Student: One phenylalanine stands out at this site, the lone strand residue among helical neighbours. It belongs to a bacterial type II toxin of the RelE/ParE family, and our binder is a nanobody, numbered sequentially along its chain.

Target: MTPVRFLRDAQRELVETARYYERCSSGLGGSFLDEIARVVEFLSNHPEAGRPLGSGYRRLLAQRFPYALIYRVTDKGVICVAVAHARRDPGYWRRRNRRST

Starting binder: QVQLQESGGGLVQAGDSLRLSCAASGRTFGIREMGWFRQAPGKEREFVAGIILAFNLTHYADFVKGRFTISRDNVKNTVYLQMNSLKPEDTAVYYCAAGNRVLYSTNAEAWDYWGQGTQVTVSS

This is the structural model for those sequences.
Amino acid sequence: MTPVRFLRDAQRELVETARYYERCSSGLGGSFLDEIARVVEFLSNHPEAGRPLGSGYRRLLAQRFPYALIYRVTDKGVICVAVAHARRDPGYWRRRNRRST
Amino acid sequence: QVQLQESGGGLVQAGDSLRLSCAASGRTFGIREMGWFRQAPGKEREFVAGIILAFNLTHYADFVKGRFTISRDNVKNTVYLQMNSLKPEDTAVYYCAAGNRVLYSTNAEAWDYWGQGTQVTVSS
């Protein structure tokens, strides 16, 4: 299985989004994180499954929430650079530092 | 089907540190989150810290204020609670808990599996 790591900004997005959903309904934050965990597991087995976005980035949509993982495949594994709402500006994450925490 | 065993409790003085351990055994492959609760005499069991295993994502009760750190062993299904700057108010039975899904919850009723607890006593 290919290791999957999250940049600090992507980790922050995970937490902020889970907190948002938990405020909407008790348990919904956990459901969101569980869905992202399922996507990560799929990605670790199929790192090139996401739609190419150019410049080495790919996008893989979650099924139960309007979110996607934006990531790159490297020789050391997968680096998730964003956990992005599907309707957000598709390039907002391109200015991020690609170094992880 | 999952057994949790805490260790590391004891009697310490205010300001001391303690490290609790929780080892999970049995059908552990389905566990997605582990955490710690505590219960002082006459009080309800309260959430202390949790770790979502897929992300190594930690979350803490507000009273922790950076004094406690939850972590995990990558090889064993073991989590730790490093407790620093202990206060008499931290005196409680500490319980390990685990869930079959990502819970992200402070509600004890949401957690599927529980240990027997380990006593932590902090004297002044």

Tutor: Every structure and binding outcome here is computed, not measured. Initially, the binder's F55 in CDR2 nestles against target F6, L14, L33, I36 and A37. R32 in CDR1 pairs with target D34, while V102 and Y104 in CDR3 touch target L33 and R19, respectively. Each step edits the parent, the best binder so far.

Student: What would you anticipate from R32K, L103V and T106S together?

Tutor: A predicted improvement, making this the parent. Binder K32 forms its salt bridge with target E41 instead of D34. In CDR3, V103 now grazes target G30, and position 106 stays unengaged. The binder's A54 settles against target A37, and the backbones of F55 and V102 gain hydrogen bonds to target Q11 and D34, although Y104 leaves R19. Switching acidic partners may help seat the loops, but no edit can be credited alone.

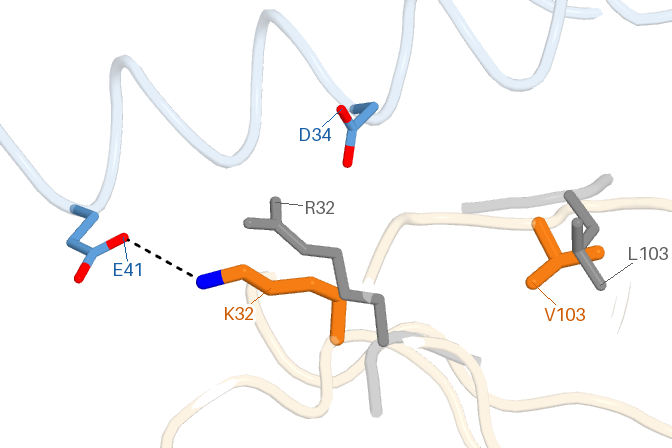
R32K and L103V with target D34 and E41, showing old side chains in gray, new ones in orange and target residues in blue. In every panel, a dashed line is a polar contact in that particular model; the text follows the consensus of the predictions, so the two can differ.

Student: True or false: V102H weakens binding.

Tutor: True, it is predicted to be weaker. Valine lies against target L33 and D34, its backbone hydrogen-bonded to D34. Histidine keeps L33 and a hydrogen bond to D34, and binder I52 reaches L33. But binder K32 loses target E41, and A54 loses A37. The larger ring may nudge the other loops out of place.

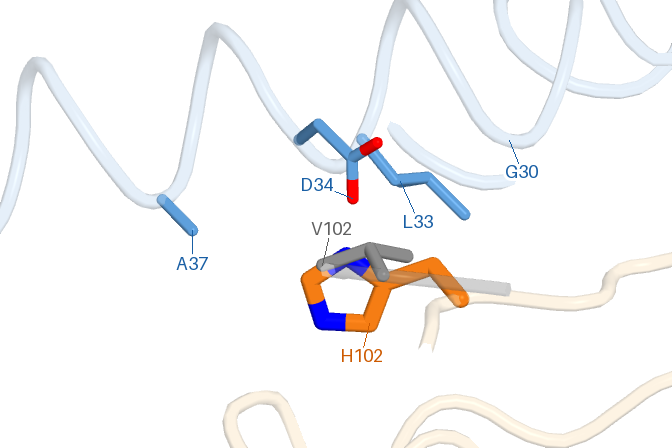
V102H beside target G30, L33, D34 and A37.

Student: With R101M, V103N and Y104V, does the binder hold on as well as the parent?

Tutor: No, it is expected to hold far less well, and no reliable pose emerges. In the parent's CDR3, R101 and V103 only brush target D34 and G30, while Y104 rests on target A18 and L33. Losing that broad aromatic surface could be costly, though the edits cannot be separated.

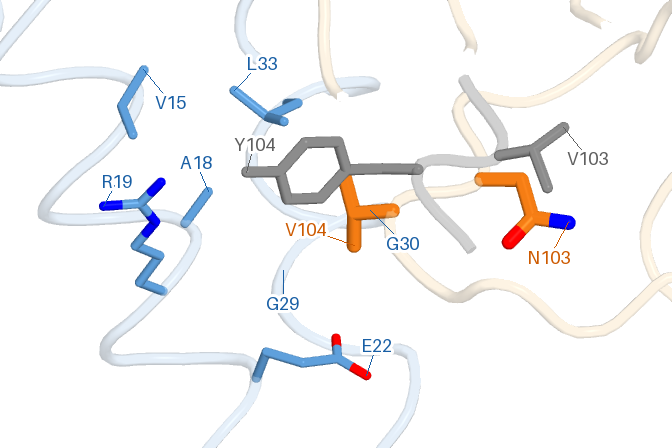
Y104V and V103N laid onto the parent's pose, near target A18, G30 and L33.

Student: Any binding penalty from V102L?

Tutor: Yes, a large predicted penalty. Leucine still touches target L33 and D34, but the backbone hydrogen bond to D34 disappears. So do the binder's links from K32 to target E41, A54 to A37 and F55 to Q11. Both side chains are hydrophobic, so shape is the likelier issue: compact valine may let the backbone approach more closely.

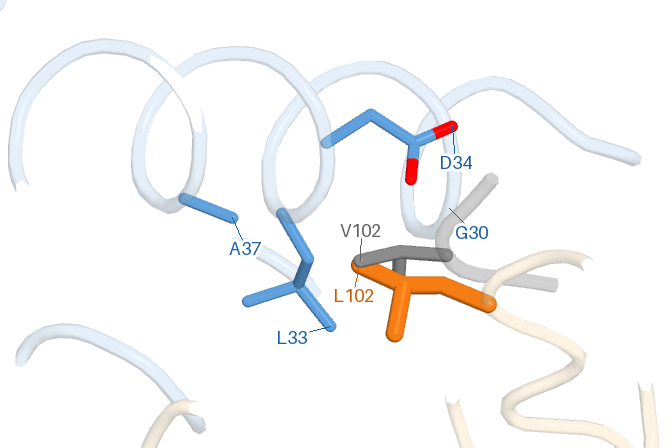
V102L with target G30, L33, D34 and A37.

Student: Do F55W, R101M and V103P tighten or loosen the modelled complex?

Tutor: They loosen it greatly, leaving the pose uncertain. Binder F55 occupies the hydrophobic patch of target F6, L14, L33, I36, A37 and V40, where tryptophan might be too bulky. Methionine also removes a charge near target D34, and proline constrains CDR3 near target G30. Any of these could contribute.

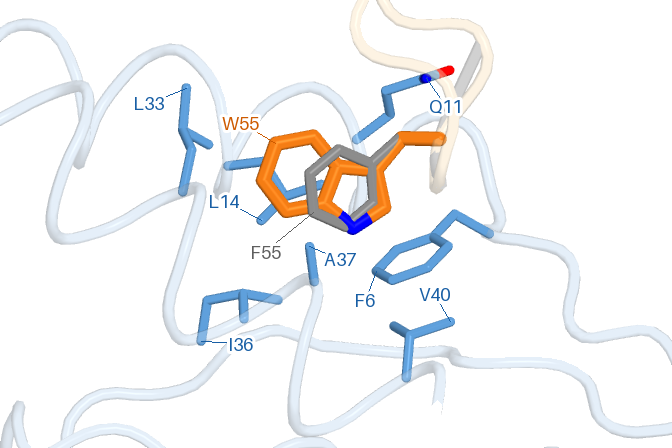
F55W overlaid on the parent's pose, among target F6, L14, L33, I36, A37 and V40.

Student: Is V102F a gain-of-affinity edit?

Tutor: No, predicted affinity falls. The pose shifts, with phenylalanine on target A18, G29 and L33, away from D34. Binder I52, L57 and Y104 pick up target L33, L14 and R19, respectively, but the K32 salt bridge, the A54 contact and the F55 hydrogen bond all go. This position seems to have little spare room, although size alone cannot explain why leucine fares worse.

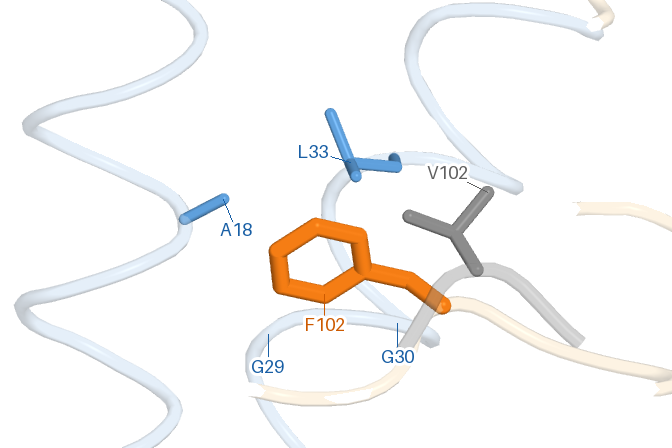
V102F with target A18, G29, G30 and L33, the old binder laid onto the new pose.

Student: What outcome would you expect from F55L with N100T?

Tutor: A computed improvement, and both edits carry forward. Binder L55 keeps target F6, L33, I36, A37 and V40, giving up L14 and the backbone bond to Q11. Nearby, binder I52 gains target L33 and A54 gains E41. A smaller hydrophobic side chain may let CDR2 settle more snugly. Position 100 makes no lasting contact either way, but could contribute through the shape of CDR3.

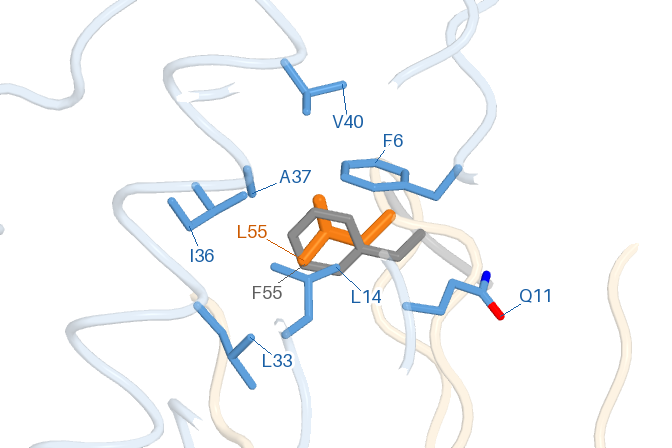
F55L amid target F6, Q11, L14, L33, I36, A37 and V40.

Student: True or false: the binder edits G30S, G99A and E109G make binding weaker.

Tutor: False, it is predicted to be stronger, and this becomes the parent. Position 30 in CDR1 and positions 99 and 109 in CDR3 have no steady hold on the target before or after, so contacts don't explain the gain. Replacing glycines can stiffen loops, but that is conjecture here.

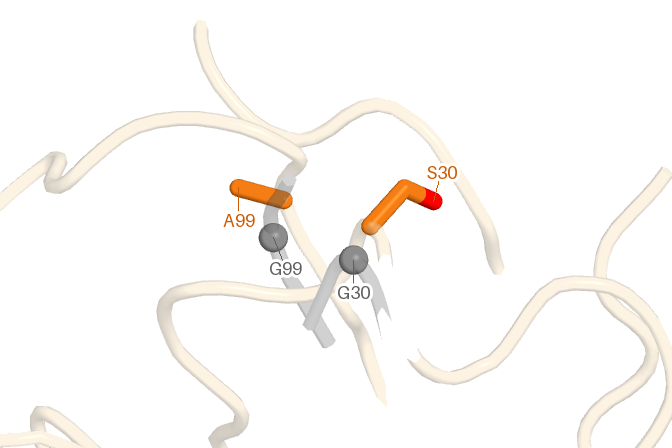
The binder edits G30S and G99A, with no target residue close enough to draw.

Student: Does a variant with N56Y, L57G and R101L hold on as well as before?

Tutor: No, the predictions have it far weaker, without a trustworthy pose. In the parent's CDR2, L57 covers target Q11, V15 and L33, and glycine would leave that surface bare. Binder N56 only skims target Q11, and R101 skims S31 and D34. Losing the leucine is a plausible cause, but the added ring or lost charge may matter too.

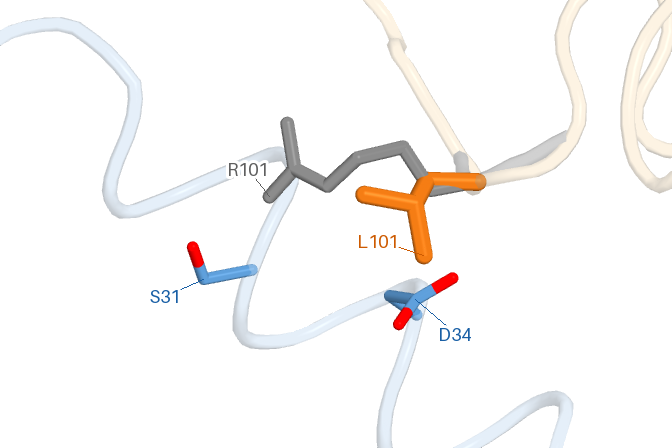
R101L placed on the parent's pose, beside target S31 and D34.

Student: Is there a penalty for I52V?

Tutor: None is predicted, and no bonus either, so the parent keeps isoleucine. Binder I52 in CDR2 touches target L33, whereas the shorter valine makes no steady contact. That touch seems dispensable, perhaps because other binder side chains already surround L33.

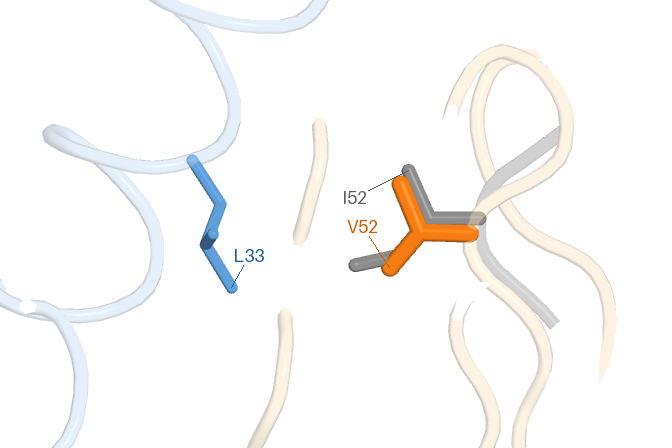
I52V next to target L33.

Student: In the model, do A54G, L55A and V102I tighten or loosen the complex?

Tutor: They loosen the modelled complex severely, and its arrangement is in doubt. Glycine removes the binder's methyl group against target A37 and E41, and alanine withdraws most of the side chain from the F6 patch. Isoleucine adds bulk beside target L33 and D34. Lost hydrophobic packing is a reasonable suspect, though no edit is isolated.

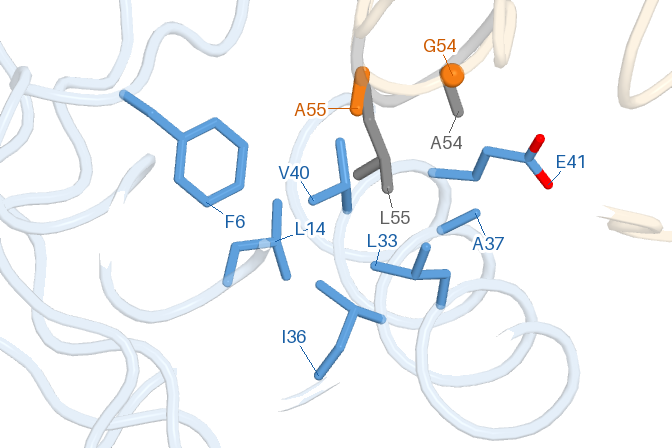
L55A and A54G superimposed on the parent's pose, with target F6, L33, I36, A37, V40 and E41.

Student: Does Y104N raise affinity?

Tutor: No, predicted affinity drops sharply. Tyrosine lies on target A18 and L33, whereas asparagine merely grazes R19 and R23. The pose moves, and although binder L57 gains target L14, K32 loses E41 and A54 loses both A37 and E41. This single edit suggests that the ring braces the whole interface in a way a small polar amide cannot.

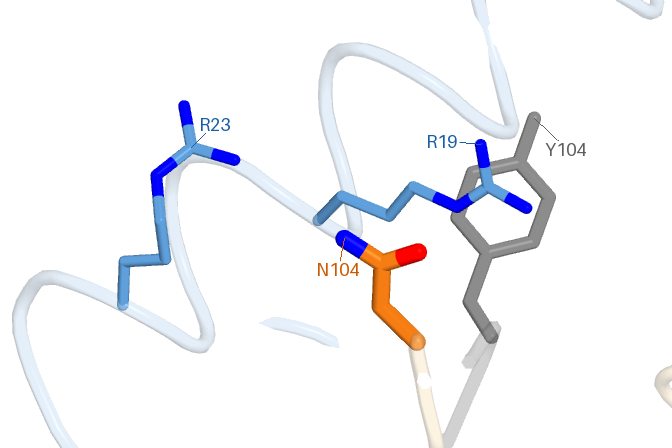
Y104N near target R19 and R23, with the old binder laid onto the new pose.

Student: What would you anticipate from L57R?

Tutor: A decline in computed binding. Arginine keeps target V15 but gives up Q11 and L33, and a new contact between binder Y104 and target G30 does not compensate. A long, charged side chain probably suits this largely nonpolar spot less well than leucine.

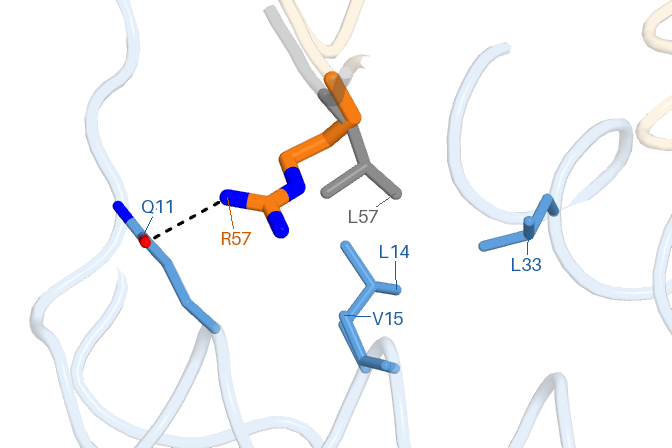
L57R with target Q11, L14, V15 and L33.

Student: True or false: A54W, N56Y and Y104P weaken the binder's grip.

Tutor: True, it is predicted to be much weaker, with no dependable pose. Tryptophan needs far more space than alanine against target A37 and E41, and tyrosine adds bulk near target Q11. Proline removes the aromatic ring from target A18 and L33. That fits the Y104N result, but the other edits may share responsibility.

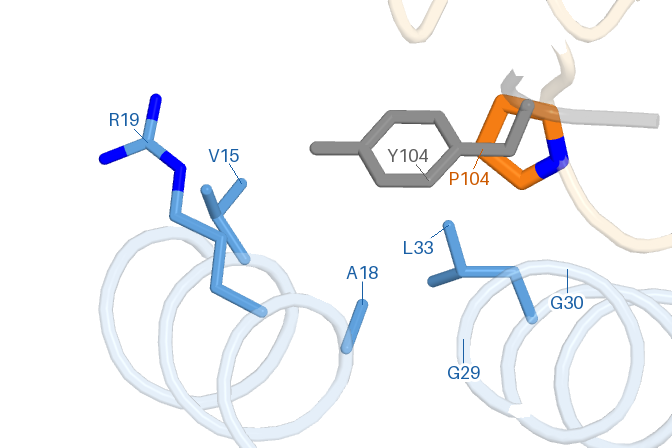
Y104P set onto the parent's pose, near target V15, A18, R19 and L33.

Student: Does the A110V variant hold on as well as the parent?

Tutor: Yes, and the predictions say even better, so it becomes the parent. This CDR3 position has no persistent target contact as either alanine or valine. The edit alone accounts for the gain, but the interface offers no explanation. Valine might support the loop's conformation.

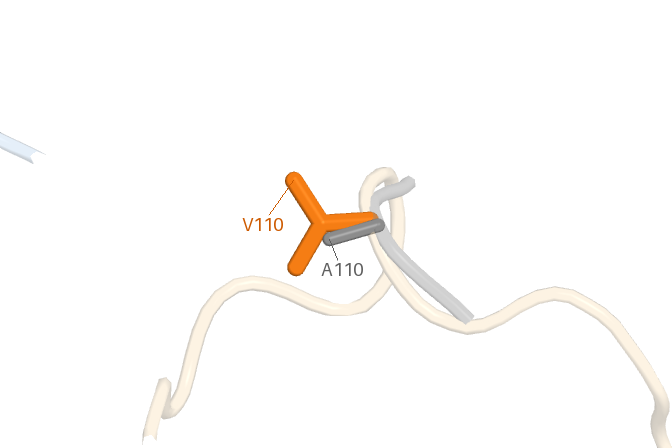
A110V, with no target residue near enough to be drawn.

Student: Any penalty from A54F, N56I and V103L?

Tutor: Yes, a heavy one is predicted, so the parent stays. Binder F54 keeps target E41 but loses A37, and L57 loses target Q11. Positions 56 and 103 still just brush target Q11 and G30. The ring may push CDR2 away from the helix, though the edits are not tested separately.

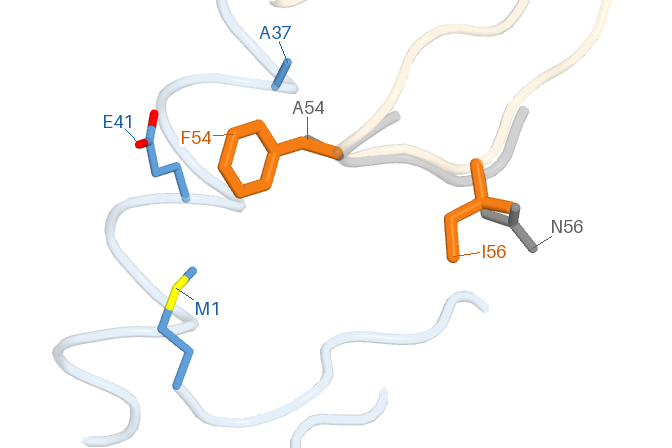
A54F and N56I with target M1, A37 and E41.

Student: Which design comes out best overall?

Tutor: The one carrying R32K, L103V, T106S, F55L, N100T, G30S, G99A, E109G and A110V. It is predicted to bind far better than the start, with a confidently modelled interface.

Final binder: QVQLQESGGGLVQAGDSLRLSCAASGRTFSIKEMGWFRQAPGKEREFVAGIILALNLTHYADFVKGRFTISRDNVKNTVYLQMNSLKPEDTAVYYCAAATRVVYSSNAGVWDYWGQGTQVTVSS

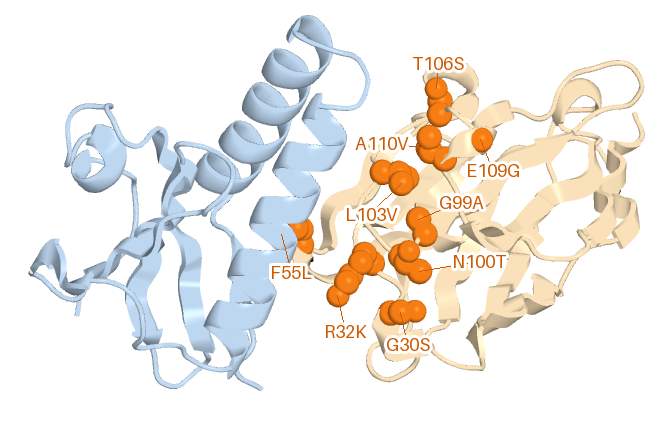
The whole final complex, with the target pale blue, the binder pale orange and side chains that differ from the start as orange spheres.

Student: So what does this target want from a binder?

Tutor: The predictions favor hydrophobic cover around target L33. That means leucine at binder position 55 for the F6 patch, leucine at 57 over target V15, and tyrosine at 104 across target A18. Compact valine at binder 102 goes with a backbone hydrogen bond to target D34. The best design also has a small alanine at 54 against target A37 and a lysine at 32 paired with target E41, while 52 tolerates isoleucine or valine. Loop positions without target contacts can help too, as V110 does.

The predictions disfavor histidine, leucine or phenylalanine at binder 102, arginine at 57 and asparagine at 104. Bulky rings at 54 and stripping the side chains from 55 or 57 also look risky, though that evidence comes only from combined edits.